# Side-chain replacements in a minibinder against a bacterial EVE domain-containing protein

Target, a bacterial EVE domain-containing protein: MSYWILKSEPTTYSFDNLVKDKKATWDGIRNPQALLHIRSMKKKDLAMIYHSNEGKCIVGLAEIISEPYPDPKLKEAKFAVIDLIPKYRLKKPVTLSEIKANPKLSELKLVRQSRLSVIPVPEAMWYELLKMAGEK

Starting minibinder: QFNMTPDEFFDRMERLMNDPPSRDLRLMRQIAREFAAQQDEDTRQTLKLLLDMSDEEFIDHFLV

Predicted structure:
């Protein structure tokens, strides 16, 4: 089981949109590093949804429910997508400022690579983020 | 190492690009080609996005 952060602009696709839709295909990723991360995903992997721009916080959890597959809209193998479902909204959002202030998270790629939208999260950092969110 | 994970590959490329004494585009592109050659076909197709970048795009991709 692996852990991820997925960035989304809430005006484009928010965690509330995911909850309403009950399932989404996480598509539109063009960055090669992010796409290789998508290809590493497995069913049952967990992801935190991070709202970029005005939000700048982690707001909820989702579960990966598919293997990676070619984007059906693009029909090209190089653009992989995965499907996910919402799990739950965090008790309190975890802001980017709080993450940057936590020395246990200093090497998290969310902090170090601001342009990366699909971010692997080491297990120790995943549980630290849950603790910050009041989830323990 | 021959069996670098994607994370290890991108971490290595980031370190090389962001340390001017170690920044060597010719070597970095060779490392990327060798990494891509060791991957399955679907992953190699995705890595073409990186391999086909101009020098300016390649630098911008890894420069933090």
């Amino acid at each position: 089981m692996s852990y991820w952060i997925l960035k989304s602009e809430p005006t484009t696709y928010s965690f509330d949109n995911l909850v309403k839709d009950k399932k989404a295909t996480w598509d539109g990723i063009r960055n090669p590093q992010a796409l290789l991360h998508i290809r590493s995903m497995k069913k049952k992997d967990l992801a935190m949804i991070y709202h970029s721009n005005e939000g700048k916080c982690i707001v909820g959890l989702a579960e990966i429910i598919s293997e990676p597959y070619p984007d059906p809209k693009l029909k090209e193998a190089k653009f992989a997508v995965i499907d996910l479902i919402p799990k739950y909204r965090l008790k309190k959002p975890v802001t980017l400022s709080e993450i940057k202030a936590n020395p246990k998270l200093s090497e998290l790629k969310l902090v170090r690579q601001s342009r990366l939208s699909v971010i692997p999260v080491p297990e120790a950092m995943w549980y630290e983020l849950l603790k910050m969110a009041g989830e323990k | 190492q021959f069996n670098m994970t994607p994370d290890e590959f991108f971490d290595r490329m980031e370190r090389l690009m962001n340390d001017p004494p170690s920044r060597d585009l010719r070597l970095m592109r060779q490392i990327a080609r060798e990494f891509a050659a060791q991957q399955d076909e679907d992953t190699r197709q995705t890595l073409k996005l990186l391999l086909d970048m101009s020098d300016e795009e390649f630098i911008d991709h890894f420069l933090v």

Nothing was measured in the laboratory: all structures and effects on binding are computed predictions.

## The binder's first three helices

The first mutant, Asp7→Phe + Phe35→Asp, ranked lower than the starting design. In binder helix 1, Phe7 packed against the target's Trp4, His37 and Pro120, while in helix 2, Asp35 gave up a faint contact with target Leu36. The binder's Leu63 also lost its backbone hydrogen bond to target Arg115. The added packing brought no net gain, though neither replacement could be blamed separately.

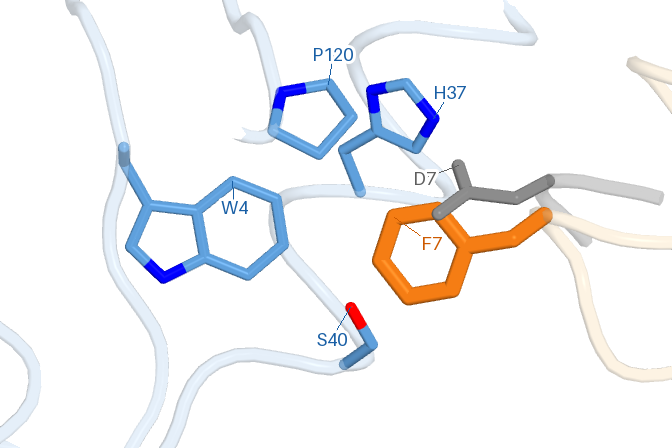
Asp7→Phe near target Trp4, His37 and Pro120, with the old side chain gray, the new one orange and target residues blue. Only one of the repeated predictions is pictured each time, with dashes for its possible hydrogen bonds; the discussion ignores those that don't recur across predictions.

Thr46→Ile, in helix 3, was predicted to stabilize the complex greatly and became the running best. Threonine had packed on the target's Leu35 and Leu36 and hydrogen-bonded to Arg39 and the Lys78 backbone. Isoleucine gave up those bonds but packed against all of these residues and Pro32, while binder Asp42 gained a salt bridge to target Arg39. The site apparently favored nonpolar surface over a hydroxyl group.

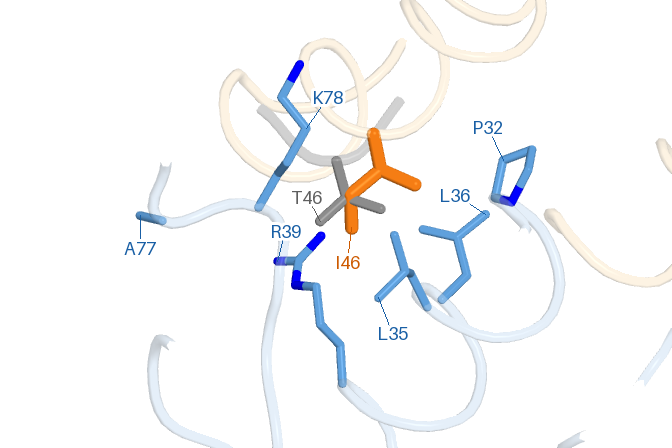
Thr46→Ile among target Pro32, Leu35, Leu36, Arg39 and Lys78.

## Around the target's Leu36, His37 and Arg39

On the Ile46 background, Pro6→Ser + Thr43→Asp was predicted to impair binding. Binder position 6, in helix 1, only grazed target Leu36 with either side chain. In helix 3, Asp43 turned threonine's hydrogen bond to target Arg39 into a salt bridge, but binder Asp7 and Gln45 lost hydrogen bonds to target His37 and Lys78, respectively.

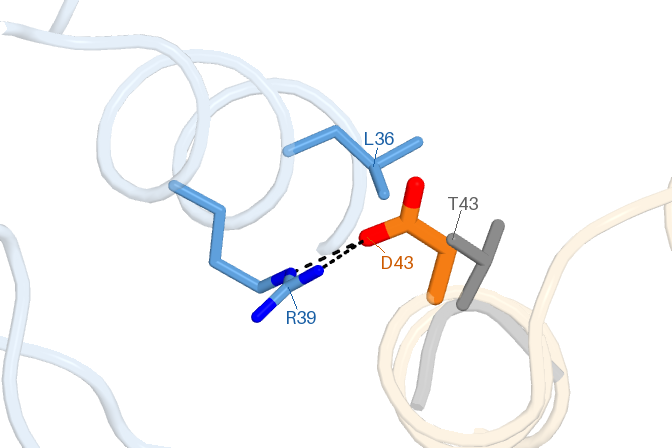
Thr43→Asp beside target Leu36 and Arg39.

Thr43→Asp alone also ranked lower than the running best. The salt bridge to target Arg39 formed again, and the binder again lost its bond to His37 and its Gln45 packing on Lys78. Since position 43 also lay against target Leu36, the cost of holding a charge beside a hydrophobic side chain may have outweighed the ion pair.

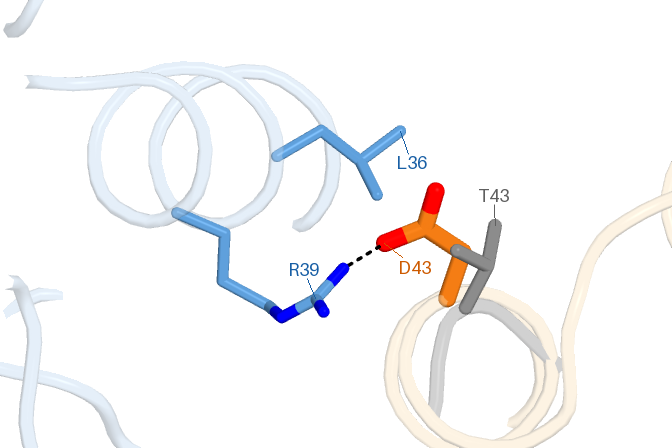
The single replacement Thr43→Asp, with target Leu36 and Arg39.

The neighboring replacement Asp42→Glu was predicted to be neutral. Both acids packed on target Arg39 and formed a salt bridge with it, suggesting that the flexible arginine could accommodate either length.

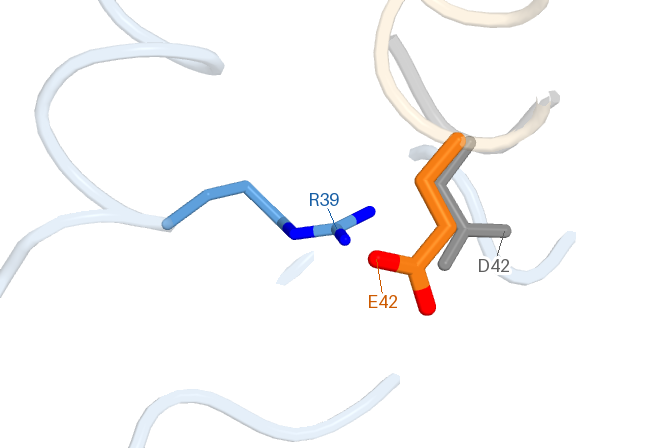
Asp42→Glu next to target Arg39.

Phe10→Lys, in helix 1, was predicted to be strongly deleterious. Phenylalanine had rested on the target's Gln33 and Leu36, and with lysine the binder could no longer be placed reliably. Exchanging an aromatic ring for a charge probably removed a hydrophobic anchor.

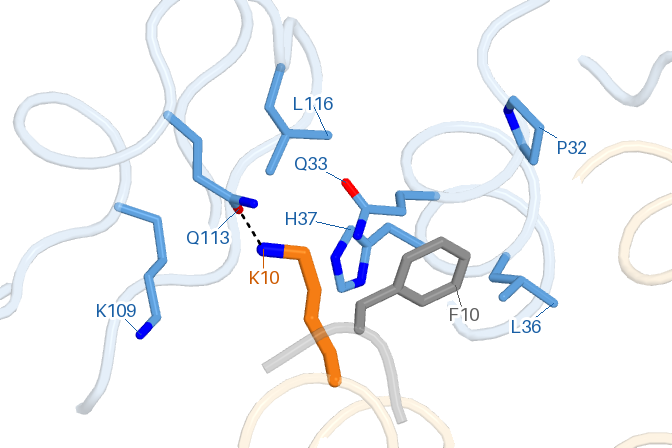
Phe10→Lys near target Gln33, Leu36 and Lys109.

Asp7→Glu + Thr43→Asp was predicted to destabilize the complex. The longer Glu7 lost aspartate's hydrogen bond to target His37 and merely brushed Lys109, while Asp43 again paired with target Arg39. Because Asp43 had been unfavorable alone, the effect of Glu7 remained uncertain.

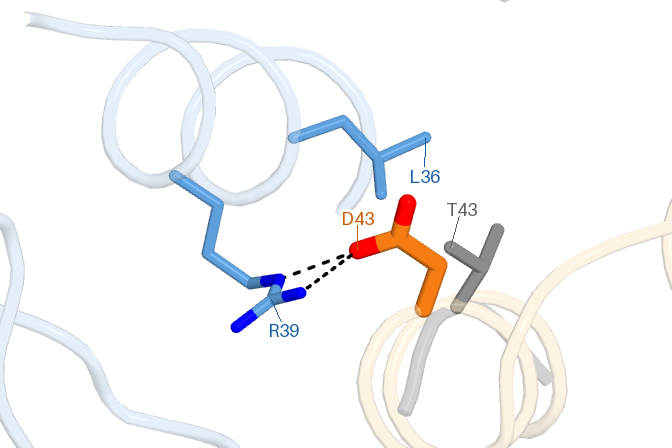
Thr43→Asp from the double mutant, against target Leu36 and Arg39.

A large predicted loss of binding followed Asp11→Ser + Leu49→Tyr. In helix 1, Asp11 had formed a salt bridge with target Lys109, and in helix 3, Leu49 had packed against target Pro32, Lys78 and Phe79. The mutant had no dependable bound structure. Loss of the charge, crowding by tyrosine, or both could have been responsible.

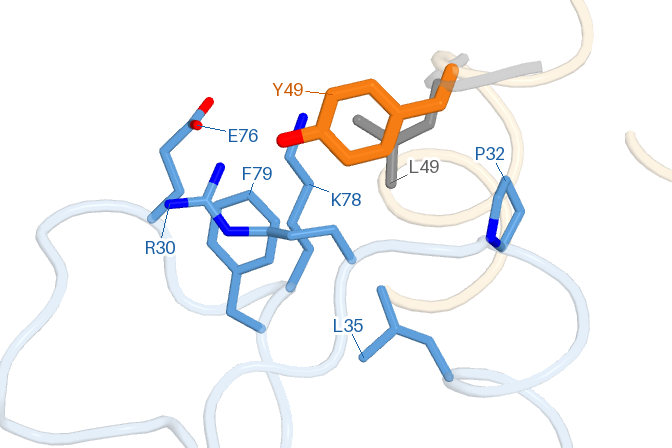
Leu49→Tyr near target Pro32, Lys78 and Phe79.

Asp7→His ranked lower. Aspartate had hydrogen-bonded to target His37, whereas histidine made no lasting contact with the target. A short acid seemed the better partner for that imidazole ring.

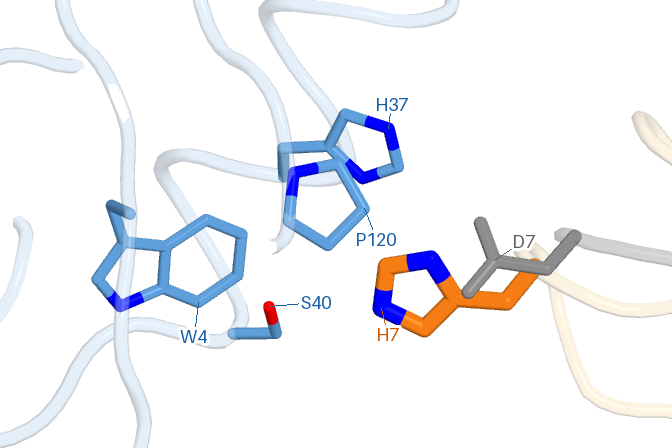
Asp7→His near target Trp4, His37 and Ser40.

## Helix 3 against the target's Pro32 and Lys78

Ile46→Val left predicted binding essentially unchanged, and isoleucine was retained. Valine no longer reached target Arg39 but still packed on Pro32, Leu35, Leu36 and Lys78. As valine closely resembles threonine in size and shape, the earlier gain probably owed more to nonpolar character than to added length.

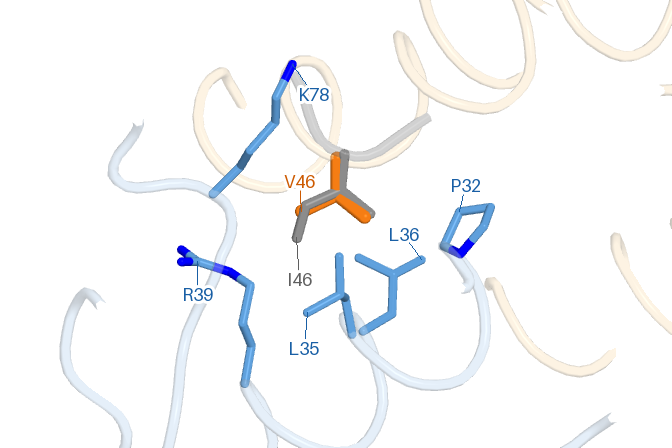
Ile46→Val with target Pro32, Leu35, Leu36, Arg39 and Lys78.

Leu49→Phe + His61→Leu was predicted to impair binding severely. Phe49 kept the contacts with target Lys78 and Phe79 but exchanged Pro32 for Leu35. In helix 4, Leu61 lost histidine's packing on the same proline and only skimmed target Asn31 and Arg115. Uncovering Pro32 from both sides was a plausible cause, although the two effects could not be separated.

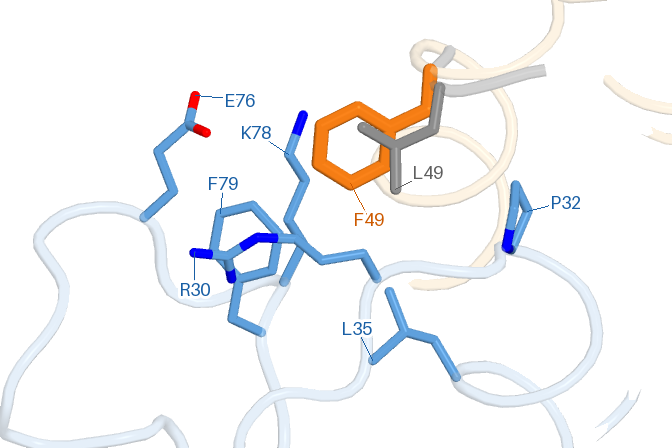
Leu49→Phe among target Pro32, Leu35, Lys78 and Phe79.

Asp7→Leu + Gln45→Trp ranked far lower. Leu7 packed on target His37 in place of the hydrogen bond. Trp45 lost glutamine's backbone hydrogen bond to target Lys78 and spread over Glu76, Lys78 and Phe79, while binder Ile46 and Leu49 lost contacts with that loop. The bulky indole may have displaced better packing, despite new salt bridges to Lys78, but Leu7 could also have contributed.

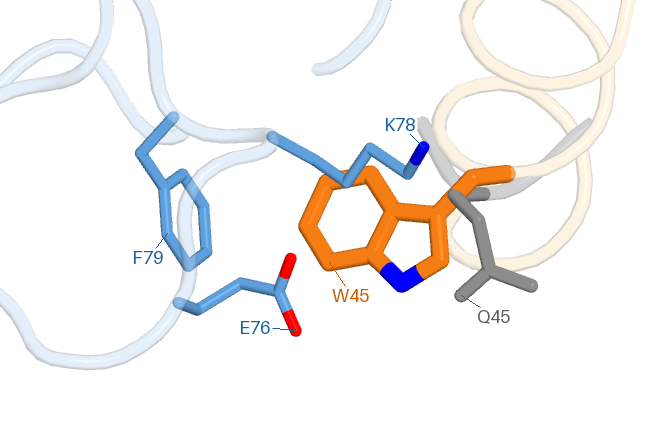
Gln45→Trp against target Glu76, Lys78 and Phe79.

The more conservative Gln45→Glu ranked level with the running best. Glutamate preserved the packing and backbone hydrogen bond to target Lys78 and added a salt bridge. That ion pair brought no evident benefit, perhaps because water competed for both charges.

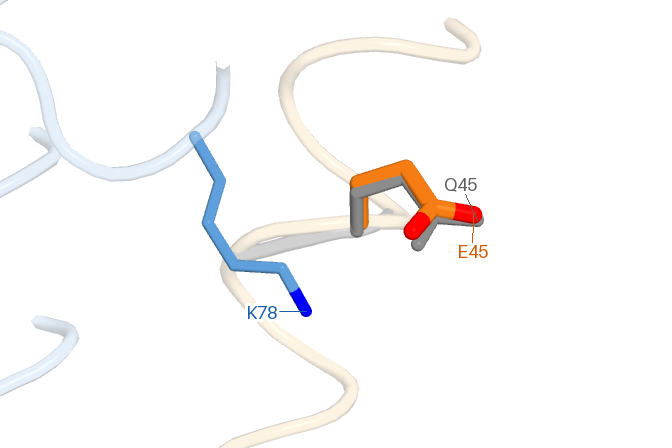
Gln45→Glu beside target Lys78.

## Helix 4 and the contacts along helices 1 and 3

Arg12→Glu + His61→Phe was predicted to improve binding, and both replacements were carried into the new running best. Position 12, in helix 1, made no persistent target contact before or after. Phe61 kept histidine's packing on target Pro32 and extended it to Asn31. A more hydrophobic ring over the proline was the likelier explanation, but an indirect effect of the charge reversal could not be excluded.

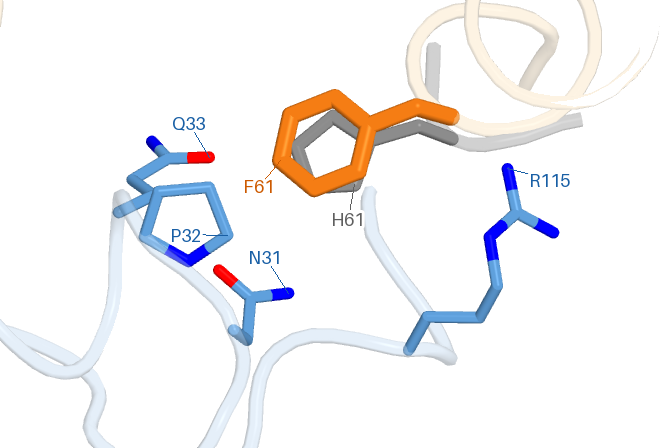
His61→Phe near target Asn31, Pro32, Gln33 and Arg115.

Against this design, Asp42→Leu was predicted to be neutral. Leucine gave up the salt bridge to target Arg39 but packed on Arg39, Ala77 and Lys78. Together with the glutamate mutant, this suggested that either charge pairing or nonpolar contact could serve here.

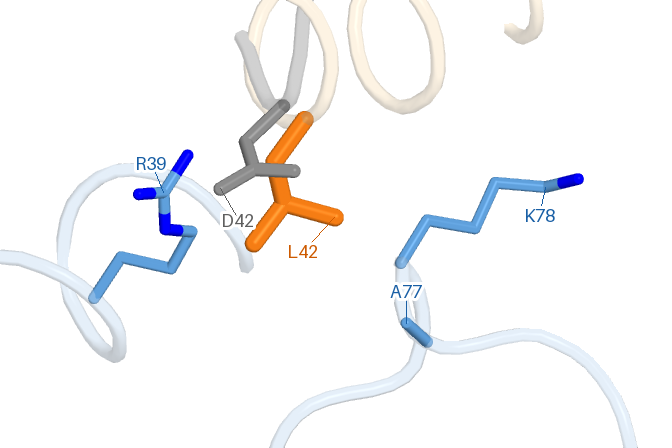
Asp42→Leu with target Arg39, Ala77 and Lys78.

Ile46→Leu + Leu47→His was predicted to destabilize the complex substantially. Leu46 retained most of isoleucine's contacts but not target Pro32, and His47 lost a marginal contact with target Leu36. Binder Asp42 and Thr43 also came away from target Arg39 and Leu36, respectively. Altered branching at 46 or a polar ring at 47 may have shifted helix 3.

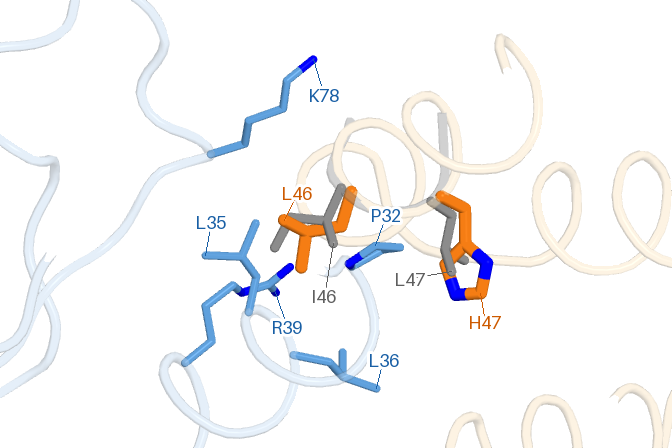
Ile46→Leu + Leu47→His near target Pro32, Leu35, Leu36 and Arg39.

Pro6→Ser alone made no appreciable difference to the ranking. Either residue lay just within reach of target Leu36. Binder Asp7 lost its hydrogen bond to target His37 without evident cost, so that bond alone probably did not explain the result for Asp7→His.

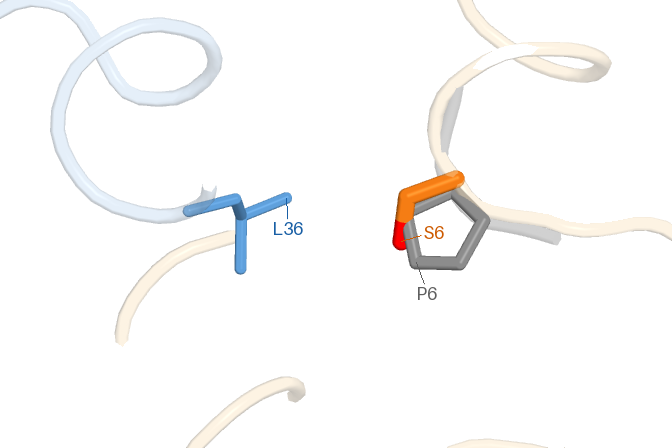
Pro6→Ser beside target Leu36.

Leu49→Tyr + Leu50→Arg ranked much lower. No reliable binding arrangement emerged once Leu49, which had packed on target Pro32, Lys78 and Phe79, and Leu50, at the fringe of Pro32, were replaced. Every mutant with an aromatic residue at 49 had fared badly, consistent with limited space, but each also carried a second replacement.

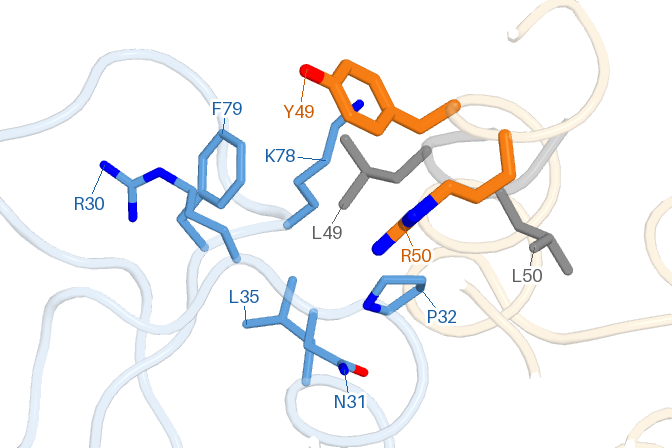
Leu49→Tyr + Leu50→Arg laid onto the earlier design's pose, near target Pro32, Lys78 and Phe79.

Phe61→Ala + Leu63→Arg was predicted to be deleterious. Alanine lost the ring's packing on target Asn31 and Pro32. In the binder's terminal loop, Arg63 lost the backbone hydrogen bond to target Arg115 and placed a like charge near it. Either change could have accounted for the decline.

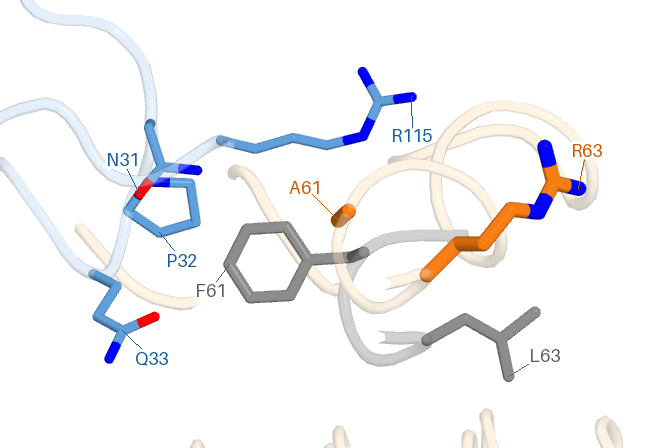
Phe61→Ala + Leu63→Arg near target Asn31, Pro32 and Arg115.

## What the target wants from a binder

The best design overall carried Arg12→Glu + Thr46→Ile + His61→Phe. It ranked far higher than the starting design, and its interface was predicted with confidence.

Final minibinder: QFNMTPDEFFDEMERLMNDPPSRDLRLMRQIAREFAAQQDEDTRQILKLLLDMSDEEFIDFFLV

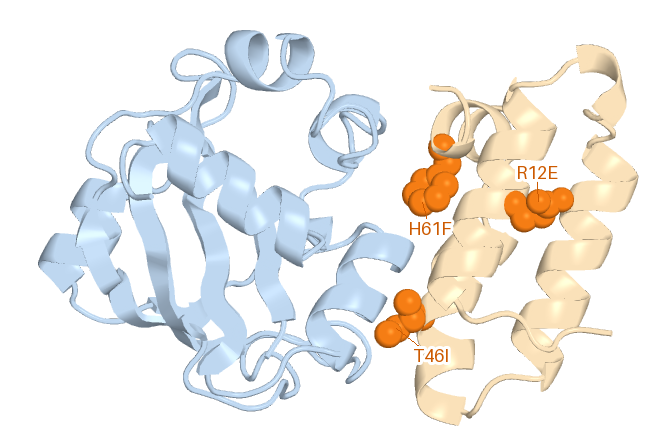
The final complex, with the target pale blue, the binder pale orange and side chains that differ from the start as orange spheres.

The predictions favored nonpolar coverage of the target's Pro32, Leu35 and Leu36. The clearest preferences were for isoleucine or valine at binder position 46 and phenylalanine over lysine at 10. Double mutants gave more tentative support to leucine at 49 and phenylalanine at 61, both resting on target Pro32.

Around this patch, the predictions favored keeping binder Thr43 against target Leu36 and Asp7 beside His37. The final model also paired binder Asp11 with target Lys109, Glu14 with Gln113, and the backbone at 60 and 63 with Arg115, although none of these was tested alone. Binder positions 6, 42 and 45 tolerated the single replacements tried, and an added salt bridge did not by itself improve predicted binding.

The predictions argued against lysine at binder position 10, aspartate at 43 and histidine at 7. With less certainty, they also disfavored bulky aromatic residues at 45 or 49 and changes that withdrew packing from target Pro32 at 46, 49 or 61.